Q: The target is bacterial L-threonylcarbamoyladenylate synthase: MTAHLYYSPLKWKELAELVNQVRLGGVGLFPTDTVYGIGCRANSNDSTMAIYRIKERPVDKTLPLLIGGWEMFDRYCGKIATENRQRLEELWPGALTVVVPASQAARTLSYHCIREGTIAMRMPNHARLRFLIEQLGVPLASTSANLSGKSEALTLEMVSQKLRGAVDWAWSEPIPQKEPLPSTVIDLSRGEVQILREGGIHWNGKKTSEDPCC

The starting minibinder is: DEEELKAIQLLFLSYNMMLIKNGASLEELVQIVISFFEEFEITSKDEVKDMLKRHGIGDNEEVLDAFEDYDDEDNLEELAEALIEALKKYLQ

This is the structural model for those sequences.
Amino acid sequence: MTAHLYYSPLKWKELAELVNQVRLGGVGLFPTDTVYGIGCRANSNDSTMAIYRIKERPVDKTLPLLIGGWEMFDRYCGKIATENRQRLEELWPGALTVVVPASQAARTLSYHCIREGTIAMRMPNHARLRFLIEQLGVPLASTSANLSGKSEALTLEMVSQKLRGAVDWAWSEPIPQKEPLPSTVIDLSRGEVQILREGGIHWNGKKTSEDPCC
Amino acid sequence: DEEELKAIQLLFLSYNMMLIKNGASLEELVQIVISFFEEFEITSKDEVKDMLKRHGIGDNEEVLDAFEDYDDEDNLEELAEALIEALKKYLQ
């Protein structure tokens, strides 16, 4: 099957077509605010399984969720401390992934996205991607669009031909960064905040003048 | 076809309402609306009002009042601002 190709800036007609591709369960390649992602709707086990086959991803690694906004966050996030919720509002959208307790609504998500009652979520600093996710109505199950051990991609052309040949759709838009930088990963699912990976966003630090803006 | 256009219009309107709720600047909203007007060759307030009515947004008379003082159909920026004001009124 030949992938449907879309090039930014997306026409409104093309955005509507892309939303439909994702709703049908297609696996696709897409830009984010950090690195290229590979993903699908998060509420289809068949679609998420296809990501594992395409990437040769270890089955013991879960798929993080990209979310479109706070209503979606609150739907899938269980209880967290108010001060942590407020801190997220200062940092998101941005390159920050948080592990949180899964809510009851999260039971509708693919089992590939849930581990021991937790989920990982990020609100990307990419307005068209957030909008696509909001129109989908469920999170986008997503991971980086690179084969294990290979460099992360900032353009569709940098994504390996193996991945580009295996997806149902692809969205071409160069990411305007010089080098790929990992997101910060924080665990908020336990009593104390744990920093699992330090990236460009500092949970305990002050907001900088160069923080991503919307 | 008409059903495809209706779906695209709904996406456009939903996107702008989401941005308004999230505090997007007038400048950003205007550019997004102009991109839609250019793609679909929208140049008149009647076309915009018809779109709002198609999607139930124009059933509120106060929403359509955003267009009362608009008479310059050649100025897409002013037409975009009128649409944004109409959407803000609808969301109140």

A: All structures and binding effects here are computed, not measured.

Q: Would a candidate with Ser14Gly and Phe40Trp bind better or worse than the starting design?

A: Worse, by prediction. In the binder's first helix, Ser14 rests against target Phe131, which glycine only grazes. In the second helix, Trp40 makes fuller contact with target Trp12 than phenylalanine does, but the pose shifts and binder Ser35 loses its hydrogen bond to that residue. Either edit could be responsible.

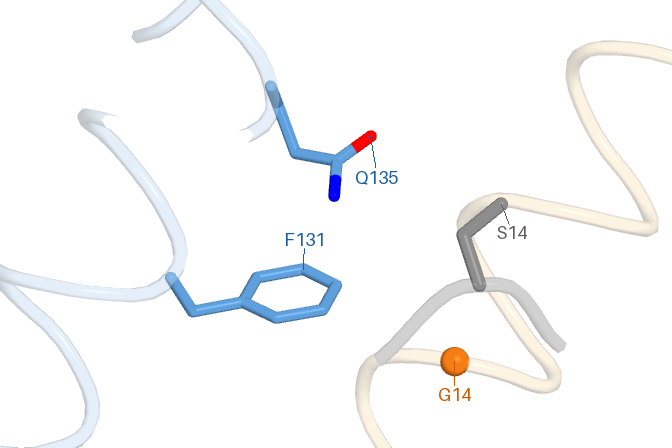
Ser14Gly is shown near target Phe131 and Gln135, with the old side chain gray, the new residue orange and the target's residues blue. Throughout, dashed lines are the polar contacts of just the one model drawn; the discussion ignores those that don't recur across predictions.

Q: I'm worried Leu11Phe might wreck binding. Should I be?

A: Yes, binding is predicted to worsen sharply. Leu11, in the binder's first helix, sits against target Ala16, Phe131 and Gln135. Phenylalanine trades the Phe131 contact for target Val19, suggesting that the ring is too bulky to settle in the same place.

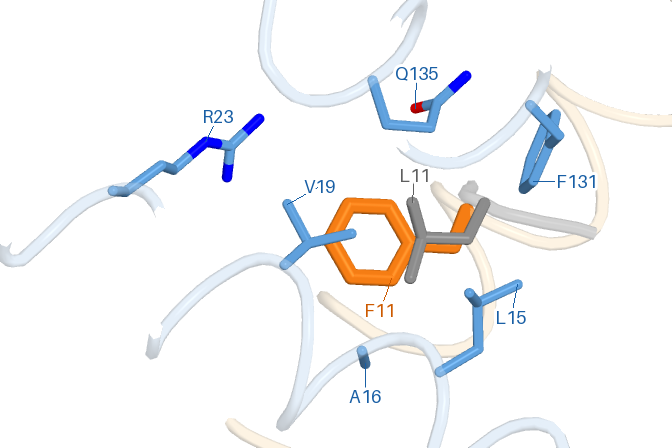
Leu11Phe is shown with target Ala16, Val19, Phe131 and Gln135.

Q: Does Phe12Tyr sacrifice binding strength?

A: Yes, predicted strength falls. Either ring at this first-helix position touches target Trp12, but with tyrosine the binder shifts, and its Ile32 and Ser35 lose their hold on that tryptophan. The added hydroxyl may fit poorly in this largely nonpolar cluster.

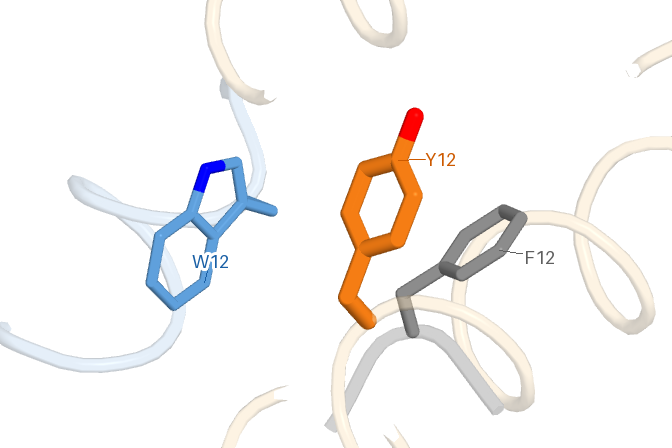
Phe12Tyr is shown beside target Trp12.

Q: Would Phe12Val with Ser35Trp bind better or worse than the running best?

A: Far worse, the prediction says. The edits remove an aromatic contact and a hydrogen bond, both to target Trp12. This candidate cannot be placed reliably on the target, so its new contacts are unknown and neither edit can be singled out.

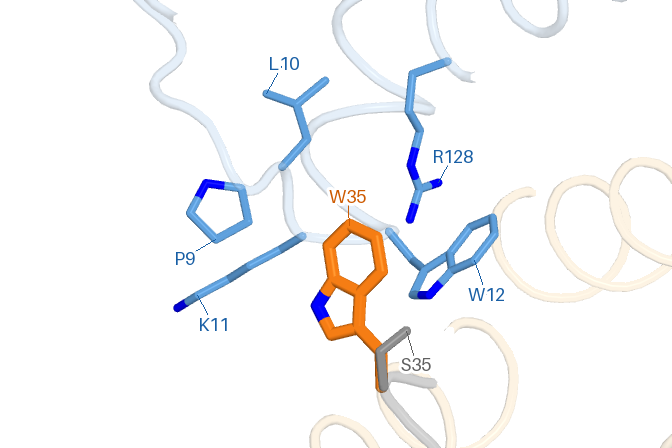
Ser35Trp is shown with the candidate laid onto the earlier pose, near target Leu10, Lys11, Trp12 and Arg128.

Q: Should I worry that Glu78Asp might hurt binding?

A: No, it seems to leave predicted binding alone. The edit shortens a side chain in the binder's fifth helix while keeping its charge, and neither version holds a contact with the target. The starting design remains the running best.

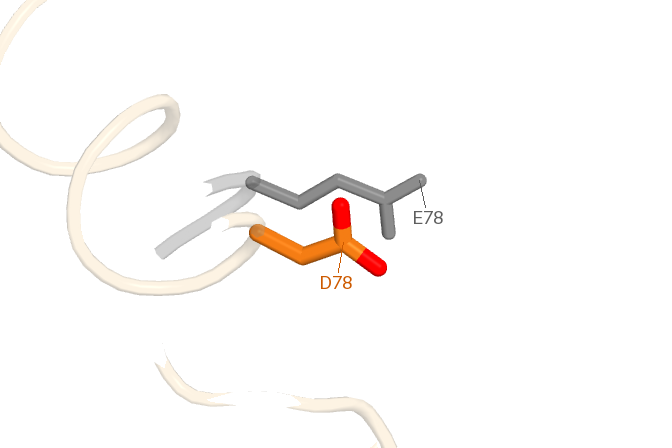
Glu78Asp is shown with no target residue close enough to draw.

Q: Does Glu28Thr cost any binding strength?

A: No, predicted strength improves, and this candidate becomes the running best. Neither residue at this second-helix position touches the target consistently, so the contacts don't explain the gain.

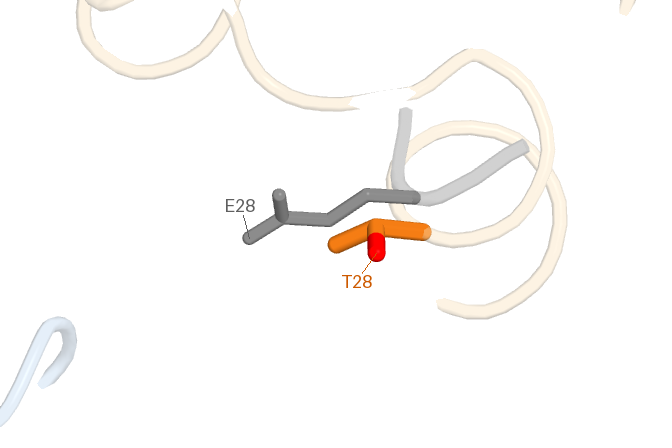
Glu28Thr is shown with no target residue within drawing range.

Q: With Thr28 carried forward, would Ile8Val plus Leu11Phe bind better or worse?

A: Binding is expected to be far worse. In the first helix, Val8 keeps isoleucine's contacts with target Trp12 and Lys13. Binder Phe11 again exchanges target Phe131 for Val19, and binder Ser14 loses Phe131 too. Given its earlier result alone, Leu11Phe is the likelier cause.

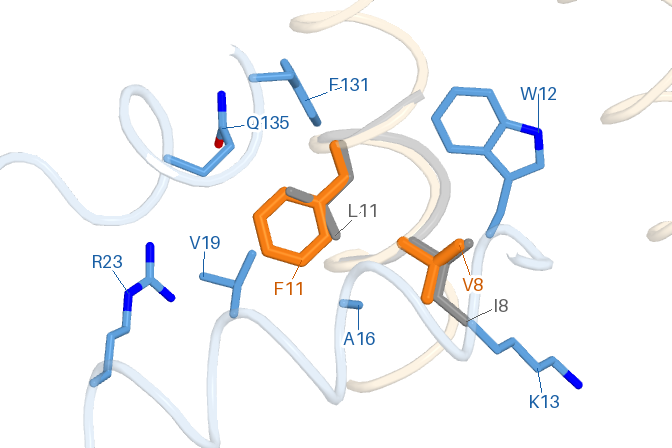
Leu11Phe and Ile8Val are shown with target Trp12, Lys13, Ala16, Val19 and Phe131.

Q: I'm worried about Glu4Asp with Phe12Glu. Should I be?

A: Yes, modelled binding is much weaker. In the running best, Glu4 in the first helix forms a salt bridge with target Lys13, though it also lies near the like-charged target Glu17. The shorter aspartate makes no lasting contact. Binder Glu12 still touches target Trp12 and adds a hydrogen bond to it, but binder Ile32, Ser35 and Phe36 all lose that tryptophan. A charge may disrupt this cluster, although the two edits aren't separated.

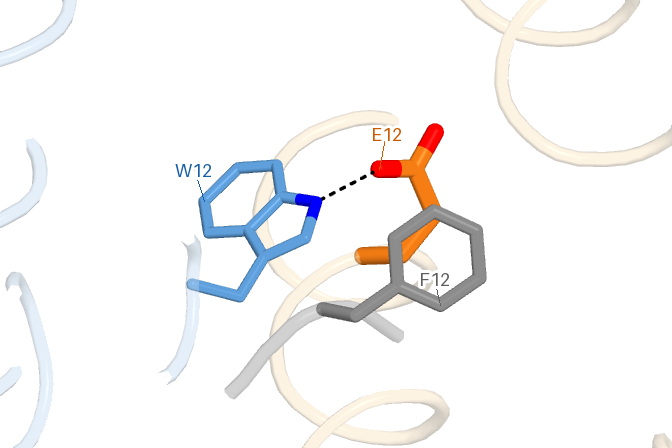
Phe12Glu is shown beside target Trp12.

Q: Does Asn22Glu sacrifice binding strength?

A: No, predicted strength is about the same, and the edit isn't kept. Asn22, in the binder's first helix, has no stable partner, while glutamate touches target Ala127 in a shifted pose. Binder Met18 also gains Ala127, but binder Tyr15 loses target Trp12, among other changes. The gains and losses may cancel.

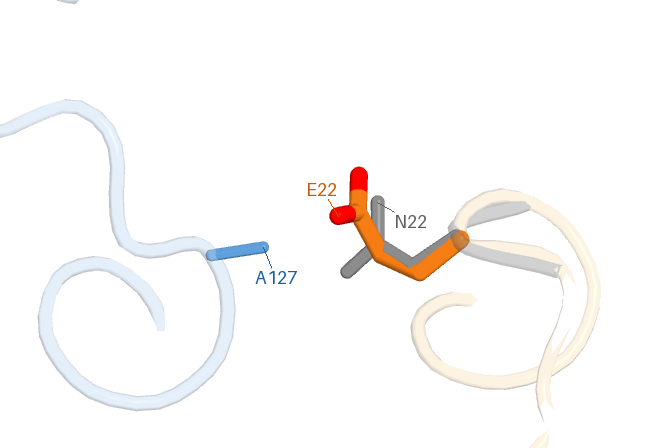
Asn22Glu is shown near target Ala127, with the old binder laid onto the new pose.

Q: Would Leu11Val with Asn16Thr bind better or worse than the running best?

A: Far better, by prediction, and both edits carry forward. Valine keeps target Ala16 and Phe131 and exchanges the polar Gln135 for Leu15, so the smaller, branched side chain seems to suit this hydrophobic patch. Binder position 16, also in the first helix, has no regular target contact before or after. This candidate alone can't divide the credit.

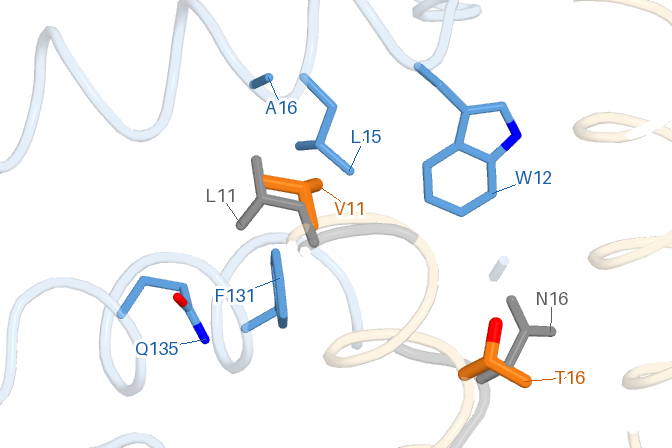
Leu11Val and Asn16Thr are shown with target Leu15, Ala16, Phe131 and Gln135.

Q: Is going back with Val11Leu anything to worry about?

A: Yes, binding is predicted to worsen, so valine stays. Leucine gives up target Leu15 for Gln135, and the salt bridge from binder Glu4 to target Lys13 disappears. Because binder Thr16 is unchanged, this comparison isolates a benefit from valine, without ruling one out for threonine.

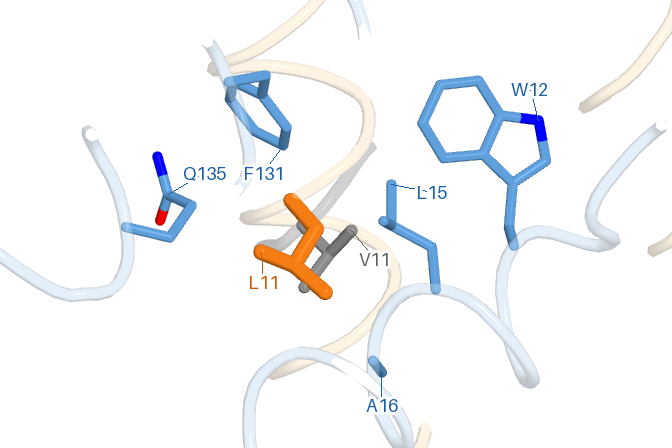
Val11Leu is shown with target Leu15, Ala16, Phe131 and Gln135.

Q: Do Asn22Glu and Ile34Met together sacrifice strength?

A: No, computed strength improves, and both join the running best. Binder Asn22 only brushes target Arg130, whereas glutamate forms a salt bridge with it. Position 34, in the binder's second helix, makes no consistent contact either way. The charge pair is a plausible reason, but Asn22Glu alone is neutral in the earlier background, where that bridge doesn't form, and Ile34Met may contribute.

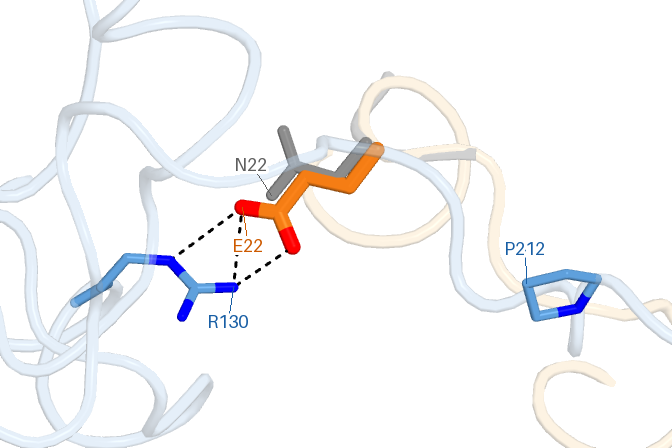
Asn22Glu is shown with target Arg130 and Pro212.

Q: Would the Ser14Val candidate bind better or worse?

A: Far worse, according to the prediction. Valine touches target Phe131 as serine does, but the binder moves, and its Glu4 and Ile8 both lose target Lys13. There may be too little room for a branched side chain here.

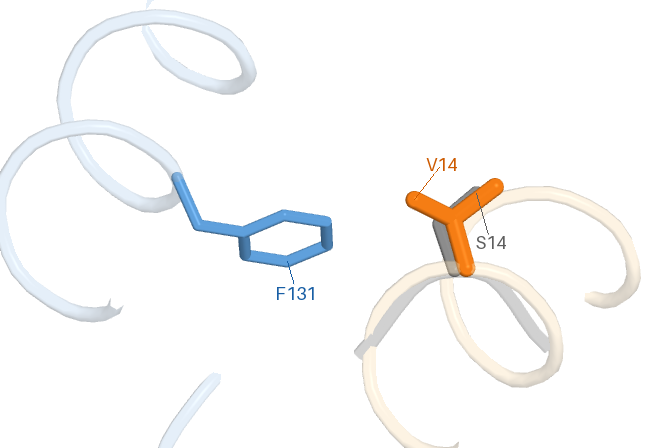
Ser14Val is shown beside target Phe131, with the old binder laid onto the new pose.

Q: I'm worried Ser14Tyr with Met18Trp might spoil binding. Should I be?

A: Yes, weaker binding is expected. Tyr14 keeps target Phe131 and adds Gln135. One turn along the binder's helix, Trp18 keeps methionine's contacts with target Ala127 and Phe131 and adds Arg130 and Glu134. Binder Tyr15, however, loses target Ala127. The larger rings may crowd the site, though their separate effects are unknown.

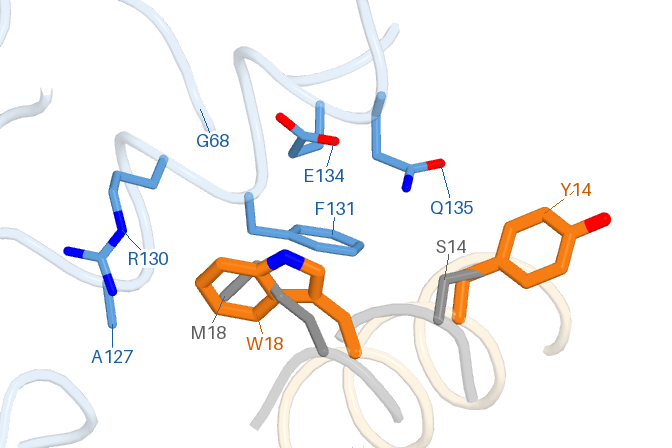
Met18Trp and Ser14Tyr are shown with target Ala127, Arg130, Phe131, Glu134 and Gln135.

Q: Does Tyr15Trp give up binding strength?

A: Yes, predicted strength drops steeply. Both rings reach from the first helix to target Trp12, Ala127, Arg128 and Phe131, so the contacts don't account for the loss. Tyrosine's size or hydroxyl may matter.

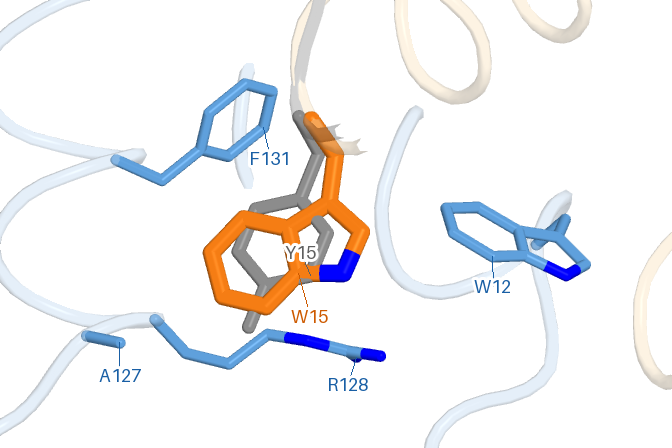
Tyr15Trp is shown with target Trp12, Ala127, Arg128 and Phe131.

Q: Which candidate is best overall?

A: The one carrying Leu11Val, Asn16Thr, Asn22Glu, Glu28Thr and Ile34Met. It has a confidently modelled interface and is predicted to bind far better than the start. Its sequence is: DEEELKAIQLVFLSYTMMLIKEGASLETLVQIVMSFFEEFEITSKDEVKDMLKRHGIGDNEEVLDAFEDYDDEDNLEELAEALIEALKKYLQ

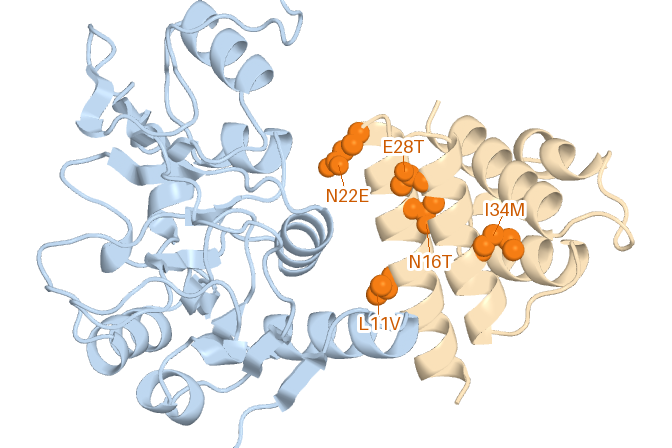
The final complex is shown with the target pale blue, the binder pale orange and the side chains that differ from the start as orange spheres.

Q: What does this target want from a binder?

A: The predictions favor a close fit around two aromatic target residues, Trp12 and Phe131. The binder surrounds the tryptophan with nonpolar Ile8, Phe12, Ile32 and Phe36, and its Ser35 supplies a hydrogen bond. Binder Glu39 hydrogen-bonds to the backbone of target Trp12 and Lys13.

Against the target's phenylalanine, they favor a compact hydrophobic valine at binder position 11 and serine at 14, alongside Met18, with Tyr15 spanning both aromatics. At the edges, binder Glu4 and Glu22 pair with target Lys13 and Arg130, respectively. Binder Thr28 is favored too, for reasons the contacts don't reveal.

The binder residues to avoid, by prediction, are phenylalanine at 11, tyrosine and probably glutamate at 12, valine at 14 and tryptophan at 15. Large rings at 14 and 18 together are also disfavored, even though they touch more of the target.